# Minibinder contacts on a bacterial DUF2442 protein

A leucine on a loop, met by side chains from two binder helices, was the most distinctive residue of this site on the target, a bacterial DUF2442 domain-containing protein. The starting design was a helical minibinder of 86 residues. All structures and binding outcomes here are predictions, with no experimental measurements behind them.

Target sequence: MNTDIKTIKALPDFKLQVELADGSRGVFDLRPHLGHPGMAALTDPAYFSRVTVLLGAATWPGGEDIAPETLAAQLQSLQVA

Starting binder sequence: MSAEDREEILRALEIIIRLAEKIRRQRARRARPPGPEPARRAAARERWARETYERFYRRLRGKFGLSEEELESFTREAREEMRREQ

Predicted structure:
């Protein structure tokens, strides 16, 4: 499965709406990861919203990123909602 | 190589260059013996920056298959662009 991200959008409550290159869609919850030393800036909602796709990964301007396998493994299907 | 690919390479290199500069500054500042708690926090920030630098570098090389010469050329170009933006 190709875990490269095609599109990404910040949602409320530190969630990301994600479409992968293979067409899979889902929501990733970042809250469990915000305690990590490298993620402190992401607790600011305005900064959190500045996520983009770079090299197939969710990336913030300061170099914060999410490991592709972590995001793919924890992606919650939108269909369940 | 497309213009879109070149832009993505240069954007990724900007992040890599800034992380490398952060690591260098953190090491220089932490050469003296601080107290244990500030030393641990500084080490954690440096470790994060190094790991992030390595992830970006690996992704960049993996996606575009750049030779050392190509990488050096794009790095020079990225540094030049960063100077113009200041």
């Amino acid at each position: 499965m190709n875990t490269d991200i095609k599109t990404i959008k910040a949602l409320p409550d530190f969630k990301l709406q994600v479409e992968l290159a293979d067409g899979s869609r889902g929501v990733f919850d970042l809250r469990p990861h915000l305690g990590h030393p490298g993620m402190a800036a992401l607790t600011d909602p305005a900064y959190f919203s500045r996520v983009t796709v770079l090299l197939g990964a969710a990336t913030w301007p300061g170099g914060e990123d999410i490991a592709p396998e972590t995001l793919a493994a924890q992606l919650q299907s939108l269909q369940v909602a | 190589m497309s213009a879109e690919d070149r832009e993505e390479i240069l954007r990724a290199l900007e992040i890599i260059i800034r992380l490398a500069e952060k690591i260098r500054r953190q090491r220089a500042r932490r050469a003296r013996p601080p107290g244990p708690e500030p030393a641990r926090r500084a080490a954690a920030r440096e470790r994060w920056a190094r790991e992030t630098y390595e992830r970006f570098y690996r992704r960049l090389r993996g996606k575009f298959g750049l030779s050392e010469e190509e990488l050096e050329s794009f790095t020079r170009e990225a540094r030049e662009e960063m100077r113009r933006e200041q």

That leucine was target L55. From binder helix 1, E8 lay against it and hydrogen bonded to its backbone, A12 touched target L54 and L55, and R11 rested on target L54 while hydrogen bonding to target T52.

From binder helix 2, W48 lay on target G38 and E64, the binder's own T52 met target G63, and F56 covered target L54, T59, G63 and D65. Binder R55 and R59 both formed salt bridges with target D65, while binder R59 and L60 also leaned on target L55. A script chose the mutations, and each variant was built on the running best and compared with it.

## The target's leucine pair and D65

For the L60K variant, predicted affinity fell far below that of the starting design. Binder L60, on helix 2, had made a nonpolar contact with target L55, and with lysine there the binder could not be placed reliably. Putting a charged group against a leucine probably cost hydration without offering a polar partner in return.

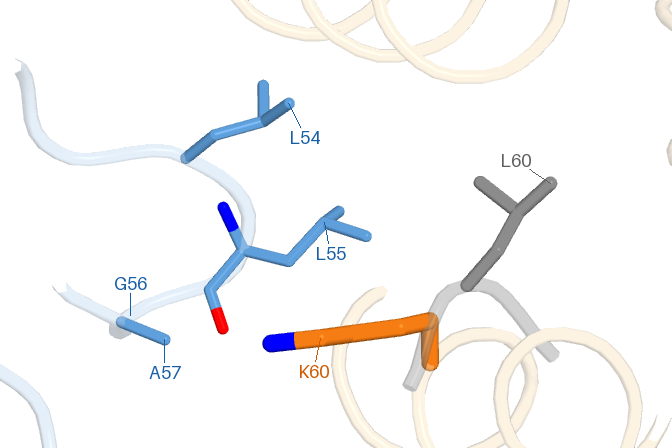
Binder L60K, with the variant laid onto the earlier pose, showing the old side chain in gray, the new one in orange and target L54, L55, G56 and A57 in blue. Each close-up shows one of several predicted models, with close polar atoms joined by dashes; the text follows the consensus of the predictions, so the two can differ.

R11Y and W48F were tried together, and modelled binding dropped. On helix 1, R11 had hydrogen bonded to target T52 and lain along target L54, while on helix 2, W48 had covered target G38 and E64. The variant had no dependable pose. Tyrosine may have missed the arginine's hydrogen bond, and phenylalanine offers less surface than tryptophan, but the two effects could not be separated.

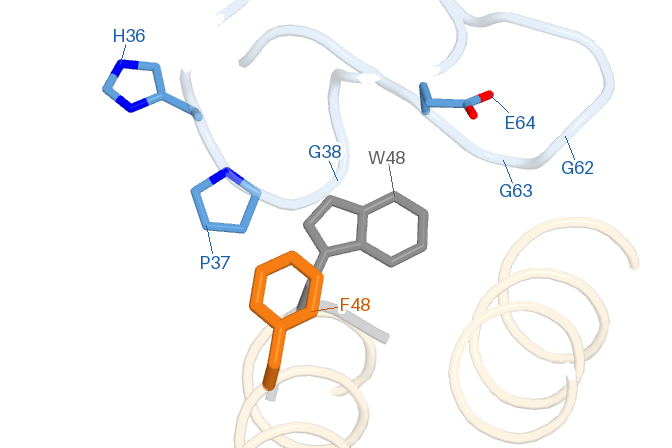
Binder W48F with target H36, P37, G38, G62, G63 and E64.

L60Y was predicted to give a far looser binder than the running best. The leucine's contact with target L55 gave way to an uncertain binding mode. Since both a flexible, charged residue and a bulky aromatic one fared badly here, the position seemed to favor a nonpolar side chain of about leucine's size.

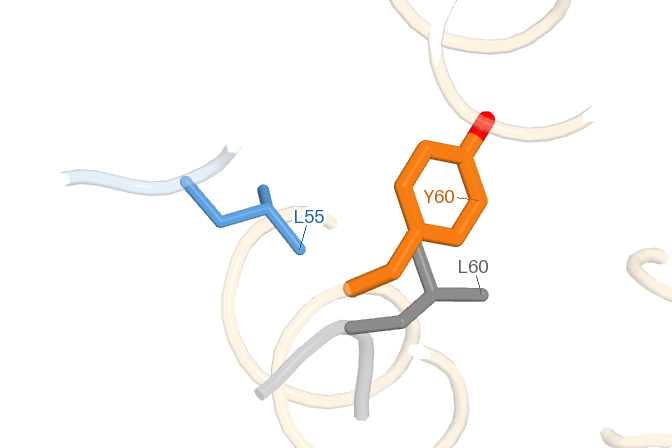
Binder L60Y beside target L55.

Computed binding after R55V was far worse than that of the running best. Binder R55 had reached from helix 2 to form a salt bridge with target D65, and the valine variant found no well-defined position on the target. Valine has neither the charge nor the length for that bridge, and its branching near the backbone may also have strained the helix.

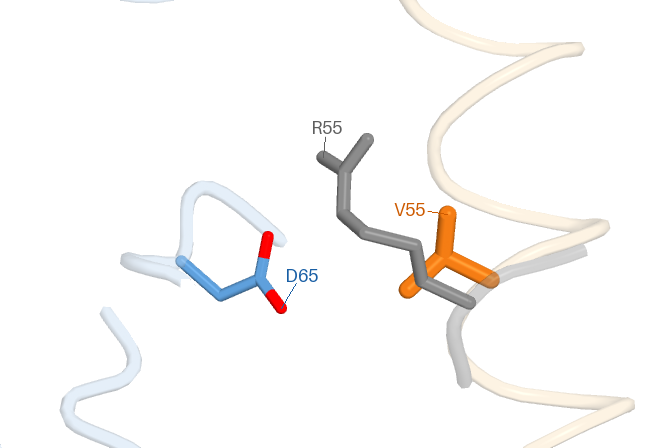
Binder R55V with target D65.

With R59Y, predicted affinity worsened greatly. Binder R59, a turn farther along helix 2, had both touched target L55 and paired with target D65. The variant's pose was too uncertain to read. A tyrosine ring could in principle lie against a leucine, but it cannot supply a positive charge, so the missing salt bridge was a likely cause.

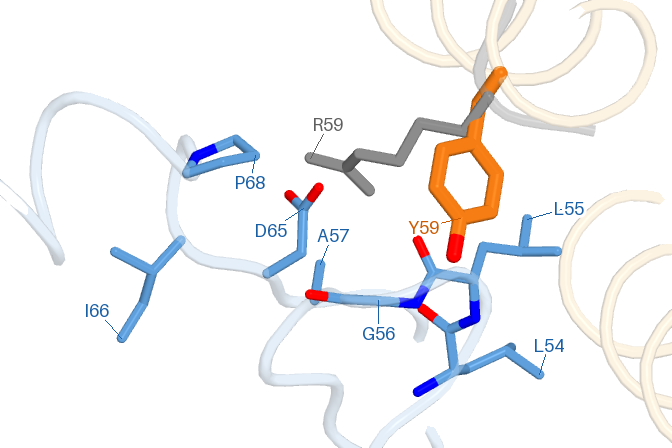
Binder R59Y laid onto the earlier pose, with target L54, L55, G56, A57, D65, I66 and P68.

Versus the running best, K63E was predicted to bind far worse. Binder K63, at the end of helix 2, had only grazed target L55, yet the variant could not be docked with confidence. So light a contact did not explain the size of the loss. One possibility was that the reversed charge was unwelcome near acidic target residues such as D4.

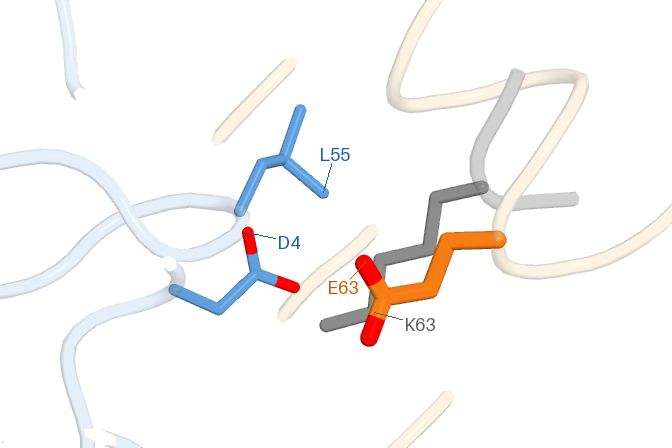
Binder K63E with target D4 and L55.

For the variant combining A12S and R55L, computed affinity fell steeply. Binder A12 had nestled against target L54 and L55, and binder R55 had bridged to target D65. No trustworthy pose remained. Serine brought a hydroxyl to a nonpolar spot and leucine removed a charge, so either mutation could have contributed.

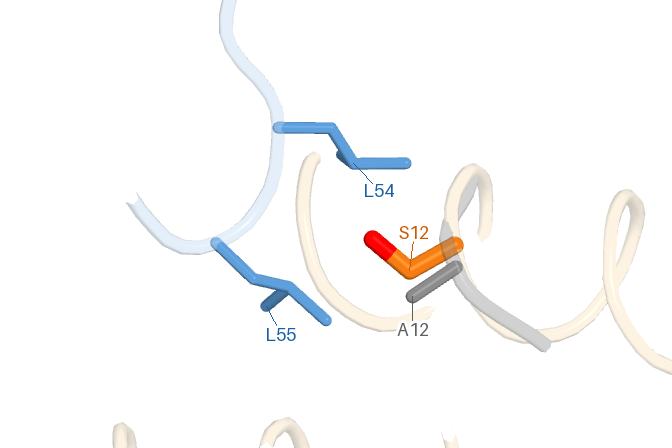
Binder A12S laid onto the earlier pose, with target L54 and L55.

I15V was tried, and modelled binding held about steady. On helix 1, I15 had brushed target L54, T59, P61 and G63, whereas valine settled against target L54. Binder K22 gained a hydrogen bond to the backbone of target G62, and binder F56 exchanged its contact with target G63 for one with target L55. These small rearrangements apparently balanced out, and the mutation was not carried forward.

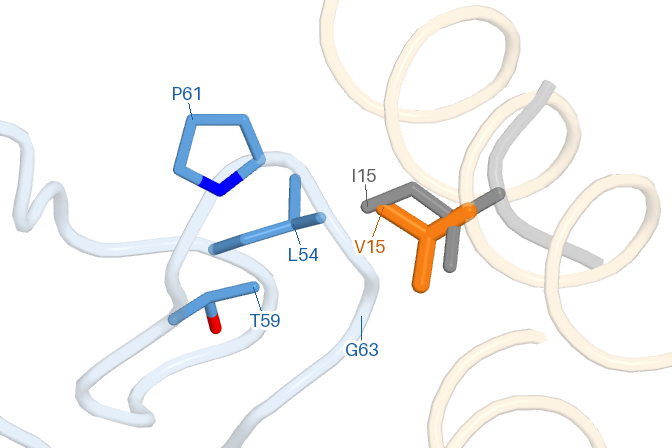
Binder I15V with target L54, T59, P61 and G63.

R55L on its own was expected to bind far more loosely than the running best. Without the arginine that had paired with target D65, the binder again lacked a reliable pose, so this mutation needed no help from A12S to produce a large loss. Leucine suits a helix well, unlike valine, and their shared outcome pointed to the lost salt bridge as the likelier cause.

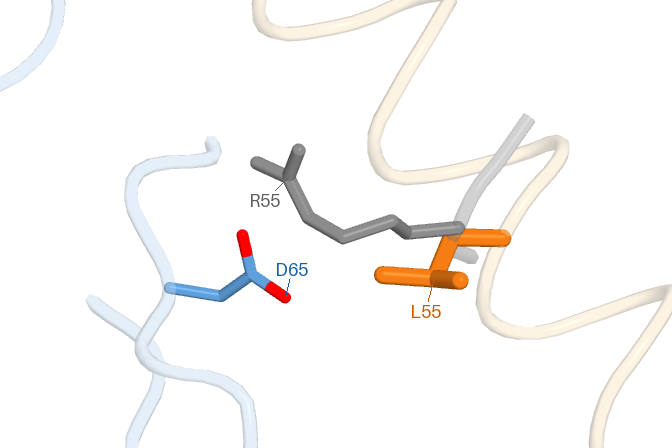
Binder R55L with target D65.

## The binder helices on and behind the contact face

Predicted binding after I23A was far better than that of the running best, and this variant took its place. Neither isoleucine nor alanine at this helix 1 position kept a steady contact with the target. The only contact gained was between binder E8 and target L54, which hardly accounted for so large a change. The smaller, helix-favoring alanine may have let the binder's helices settle more favorably. I23A was carried forward.

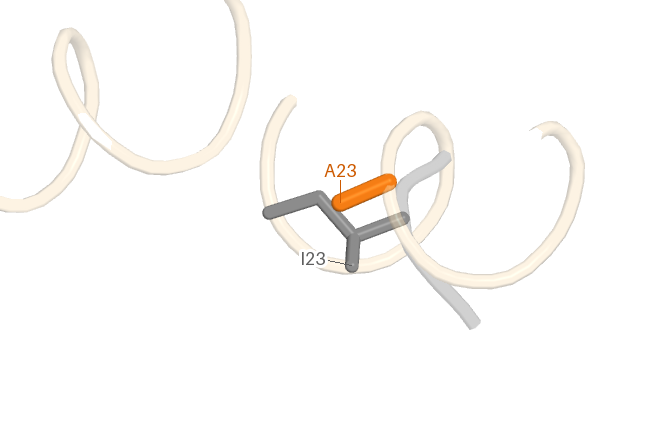
Binder I23A, with no target residue close enough to be drawn.

With L19Q and R59L together, computed affinity worsened sharply. Binder L19, on helix 1, had skimmed target G62 and G63, while binder R59 had lain against target L55 and A57 and bridged to target D65. The variant's placement was uncertain. Losing the arginine's charge would fit the R59Y result, although the polar glutamine may have added to the damage.

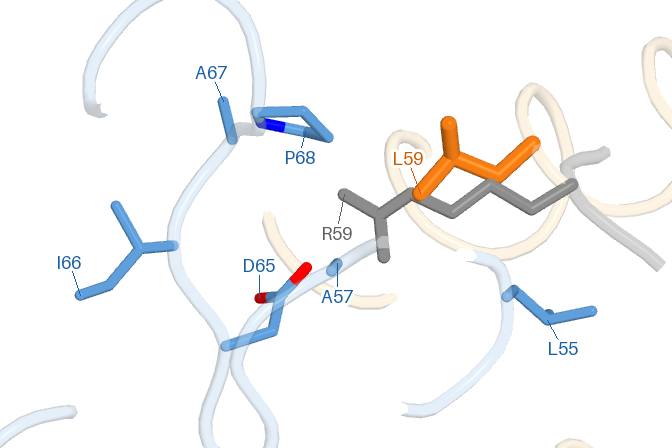
Binder R59L with target L55, A57, D65, I66, A67 and P68.

Versus the running best, E8V with F56D bound far worse in the prediction. Binder E8 had touched target L54 and L55 and hydrogen bonded to the L55 backbone, and binder F56 had covered target L54, T59, G63 and D65. No clear binding mode emerged. Valine's side chain cannot hydrogen bond, while aspartate removed a central ring and probably brought a negative charge near target D65. Neither mutation was tested alone.

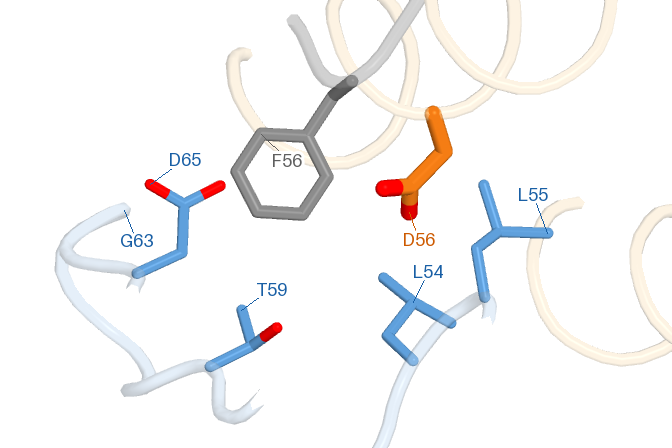
Binder F56D with target L54, L55, T59, G63 and D65.

For the E8R variant, predicted affinity fell relative to the running best. The glutamate had lain on target L54 and L55 and bonded to the L55 backbone, but the arginine made no lasting target contact. The pose shifted, bringing binder I15 onto target L54 and binder L19 onto target P61 and G63, while binder A12 left target L55. Arginine donates hydrogen bonds where glutamate accepts them, so it probably could not hold this end of helix 1 to the loop.

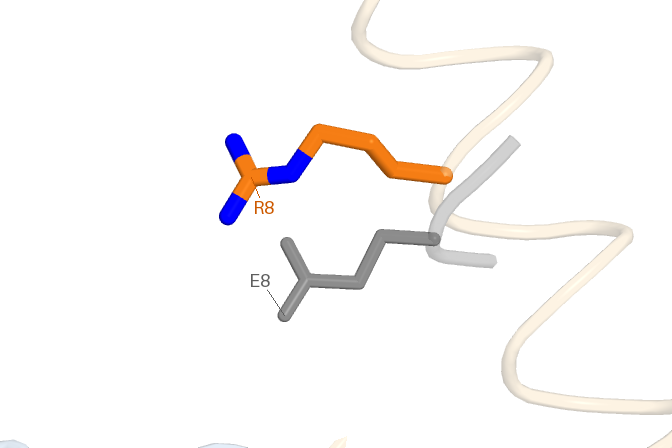
Binder E8R, with the old binder laid onto the new pose and no target residue close enough to be drawn.

E37P was tried, and modelled binding dropped a long way. Binder position 37, near the start of helix 2, had no steady target contact before or after. Even so, the pose moved: binder I15 met target L54, binder L19 met target P61 and G63, and binder E8 lost its hold on target L54 and L55, including the hydrogen bond. The mutation made three consecutive prolines, which may have altered how the helices sat against each other.

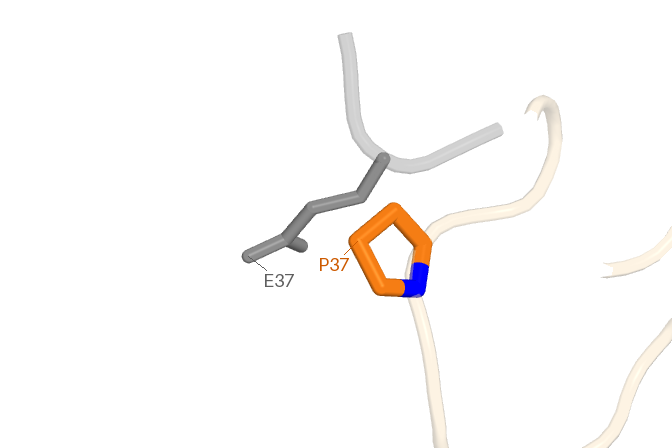
Binder E37P, with no target residue near enough to appear.

F56Y with R59Y was predicted to give a far looser binder than the running best. On helix 2, F56 had spanned target L54, T59, G63 and D65, and R59 had joined target L55, A57 and D65. The double mutant could not be positioned reliably. R59Y alone had been very costly in the starting design and might explain this result, which left the effect of the added hydroxyl at binder position 56 unknown.

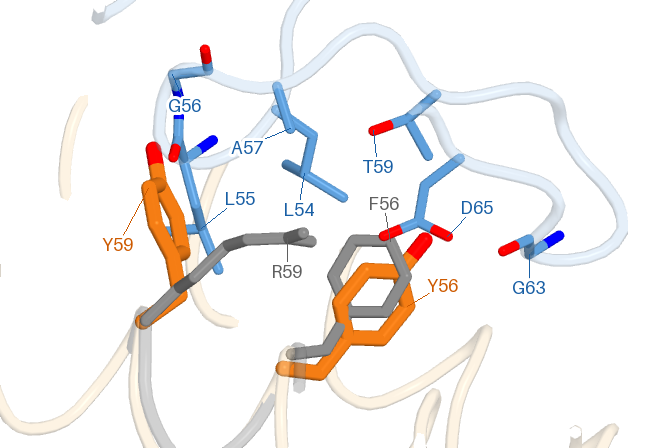
Binder F56Y and R59Y laid onto the earlier pose, with target L54, L55, G56, A57, T59, G63 and D65.

Computed binding after E8L and I15L was far worse than that of the running best. Binder L8 kept none of the glutamate's contacts with target L54 and L55, and binder L15 lay on target L54 where isoleucine had met target G63. In the shifted pose, binder W48 gained target G63, and binder R59 traded target A57 for P68. The blame could not be divided, but as with E8R and E37P, a poorer outcome accompanied the loss of E8's hydrogen bond.

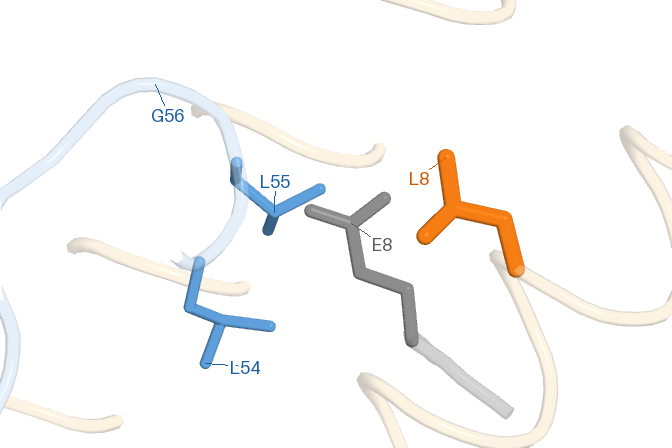
Binder E8L with target L54, L55 and G56.

## The target's G63 backbone and P37 loop

With F56H, predicted affinity improved, and the variant became the running best. Phenylalanine had lain across target L54, T59, G63 and D65. Histidine stayed against target D65 and formed a hydrogen bond to the backbone of target G63. Elsewhere, binder F64 came onto target L55, and binder E8 lost its contact with target L54. Histidine probably suited this partly polar patch because it kept a flat ring while adding a hydrogen bond donor close to the helix. Aspartate lacks both features and tyrosine's donor lies farther out, though those two were seen only alongside other mutations.

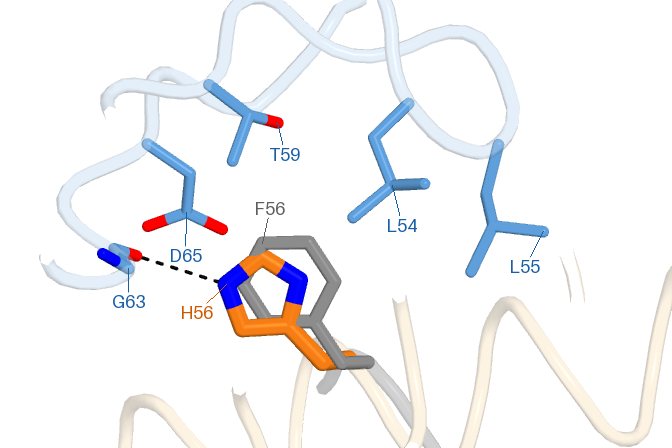
Binder F56H with target L54, L55, T59, G63 and D65.

Versus the running best, R45L with E81I was predicted to bind better, and both mutations were carried forward. On helix 2, R45 had made no steady target contact, whereas leucine rested on target P37, as did the neighboring binder A44. Binder position 81, on helix 3, had no steady target contact in either form. A nonpolar patch against the proline ring was a plausible source of the gain, but an indirect contribution from E81I could not be excluded.

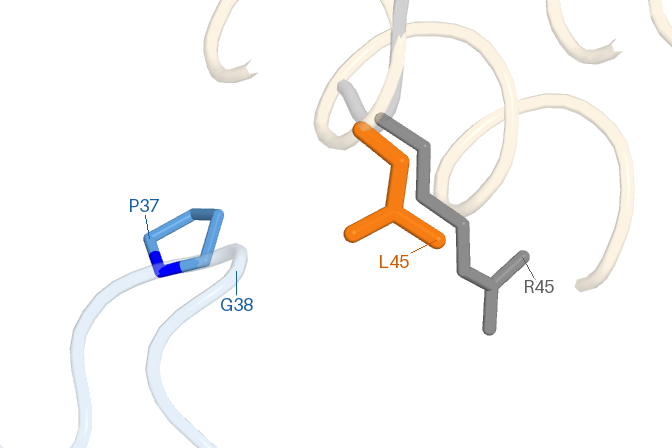
Binder R45L with target P37 and G38.

For the variant pairing L19N with W48N, modelled affinity fell far below that of the running best. Binder L19 had lain only lightly on target G62 and G63. Binder W48 had by then covered target P37, G38 and E64 and hydrogen bonded to the P37 backbone. The variant had no convincing pose. Asparagine was probably too small to replace the indole ring, although the loss of a nonpolar residue at binder position 19 may also have mattered.

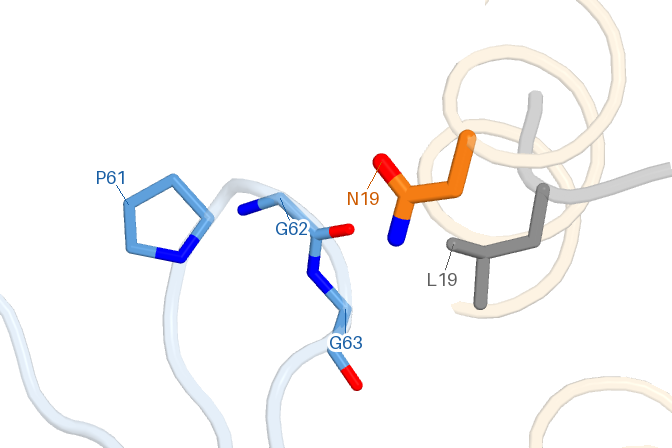
Binder L19N laid onto the earlier pose, with target P61, G62 and G63.

## The whole interface

The best design overall carried I23A, R45L, F56H and E81I. It was predicted to bind far better than the starting design, and its interface was modelled with confidence.

Final binder sequence: MSAEDREEILRALEIIIRLAEKARRQRARRARPPGPEPARRAAALERWARETYERHYRRLRGKFGLSEEELESFTREAREIMRREQ

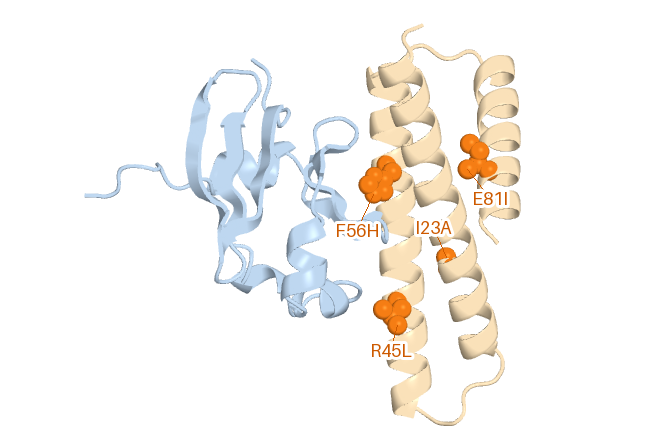
The whole final complex, with the target in pale blue, the binder in pale orange and the side chains that differ from the start as orange spheres.

The predictions favored arginines at binder positions 55 and 59, both paired with target D65. Around target L54 and L55, they favored close nonpolar contact from binder A12 and L60, joined in the final design by K63 and F64. Helix 1 did best with glutamate at position 8 bonded to the backbone of target L55, and it retained R11 against target T52 and L54. Isoleucine and valine served about equally at binder position 15.

At binder position 56, the predictions preferred histidine, which in the final design lay on target T59 and D65 and bonded to the backbone of target G63. At the target's P37 loop, the favored arrangement was a large ring at binder position 48 with nonpolar A44 and L45 beside it, although the evidence there came only from paired mutations. Away from the contact face, alanine was strongly preferred to isoleucine at binder position 23.

The binder changes to avoid, as predicted, were uncharged replacements for R55 or R59, a charged or bulky residue in place of L60, a charge reversal at E8 or K63, and proline at position 37.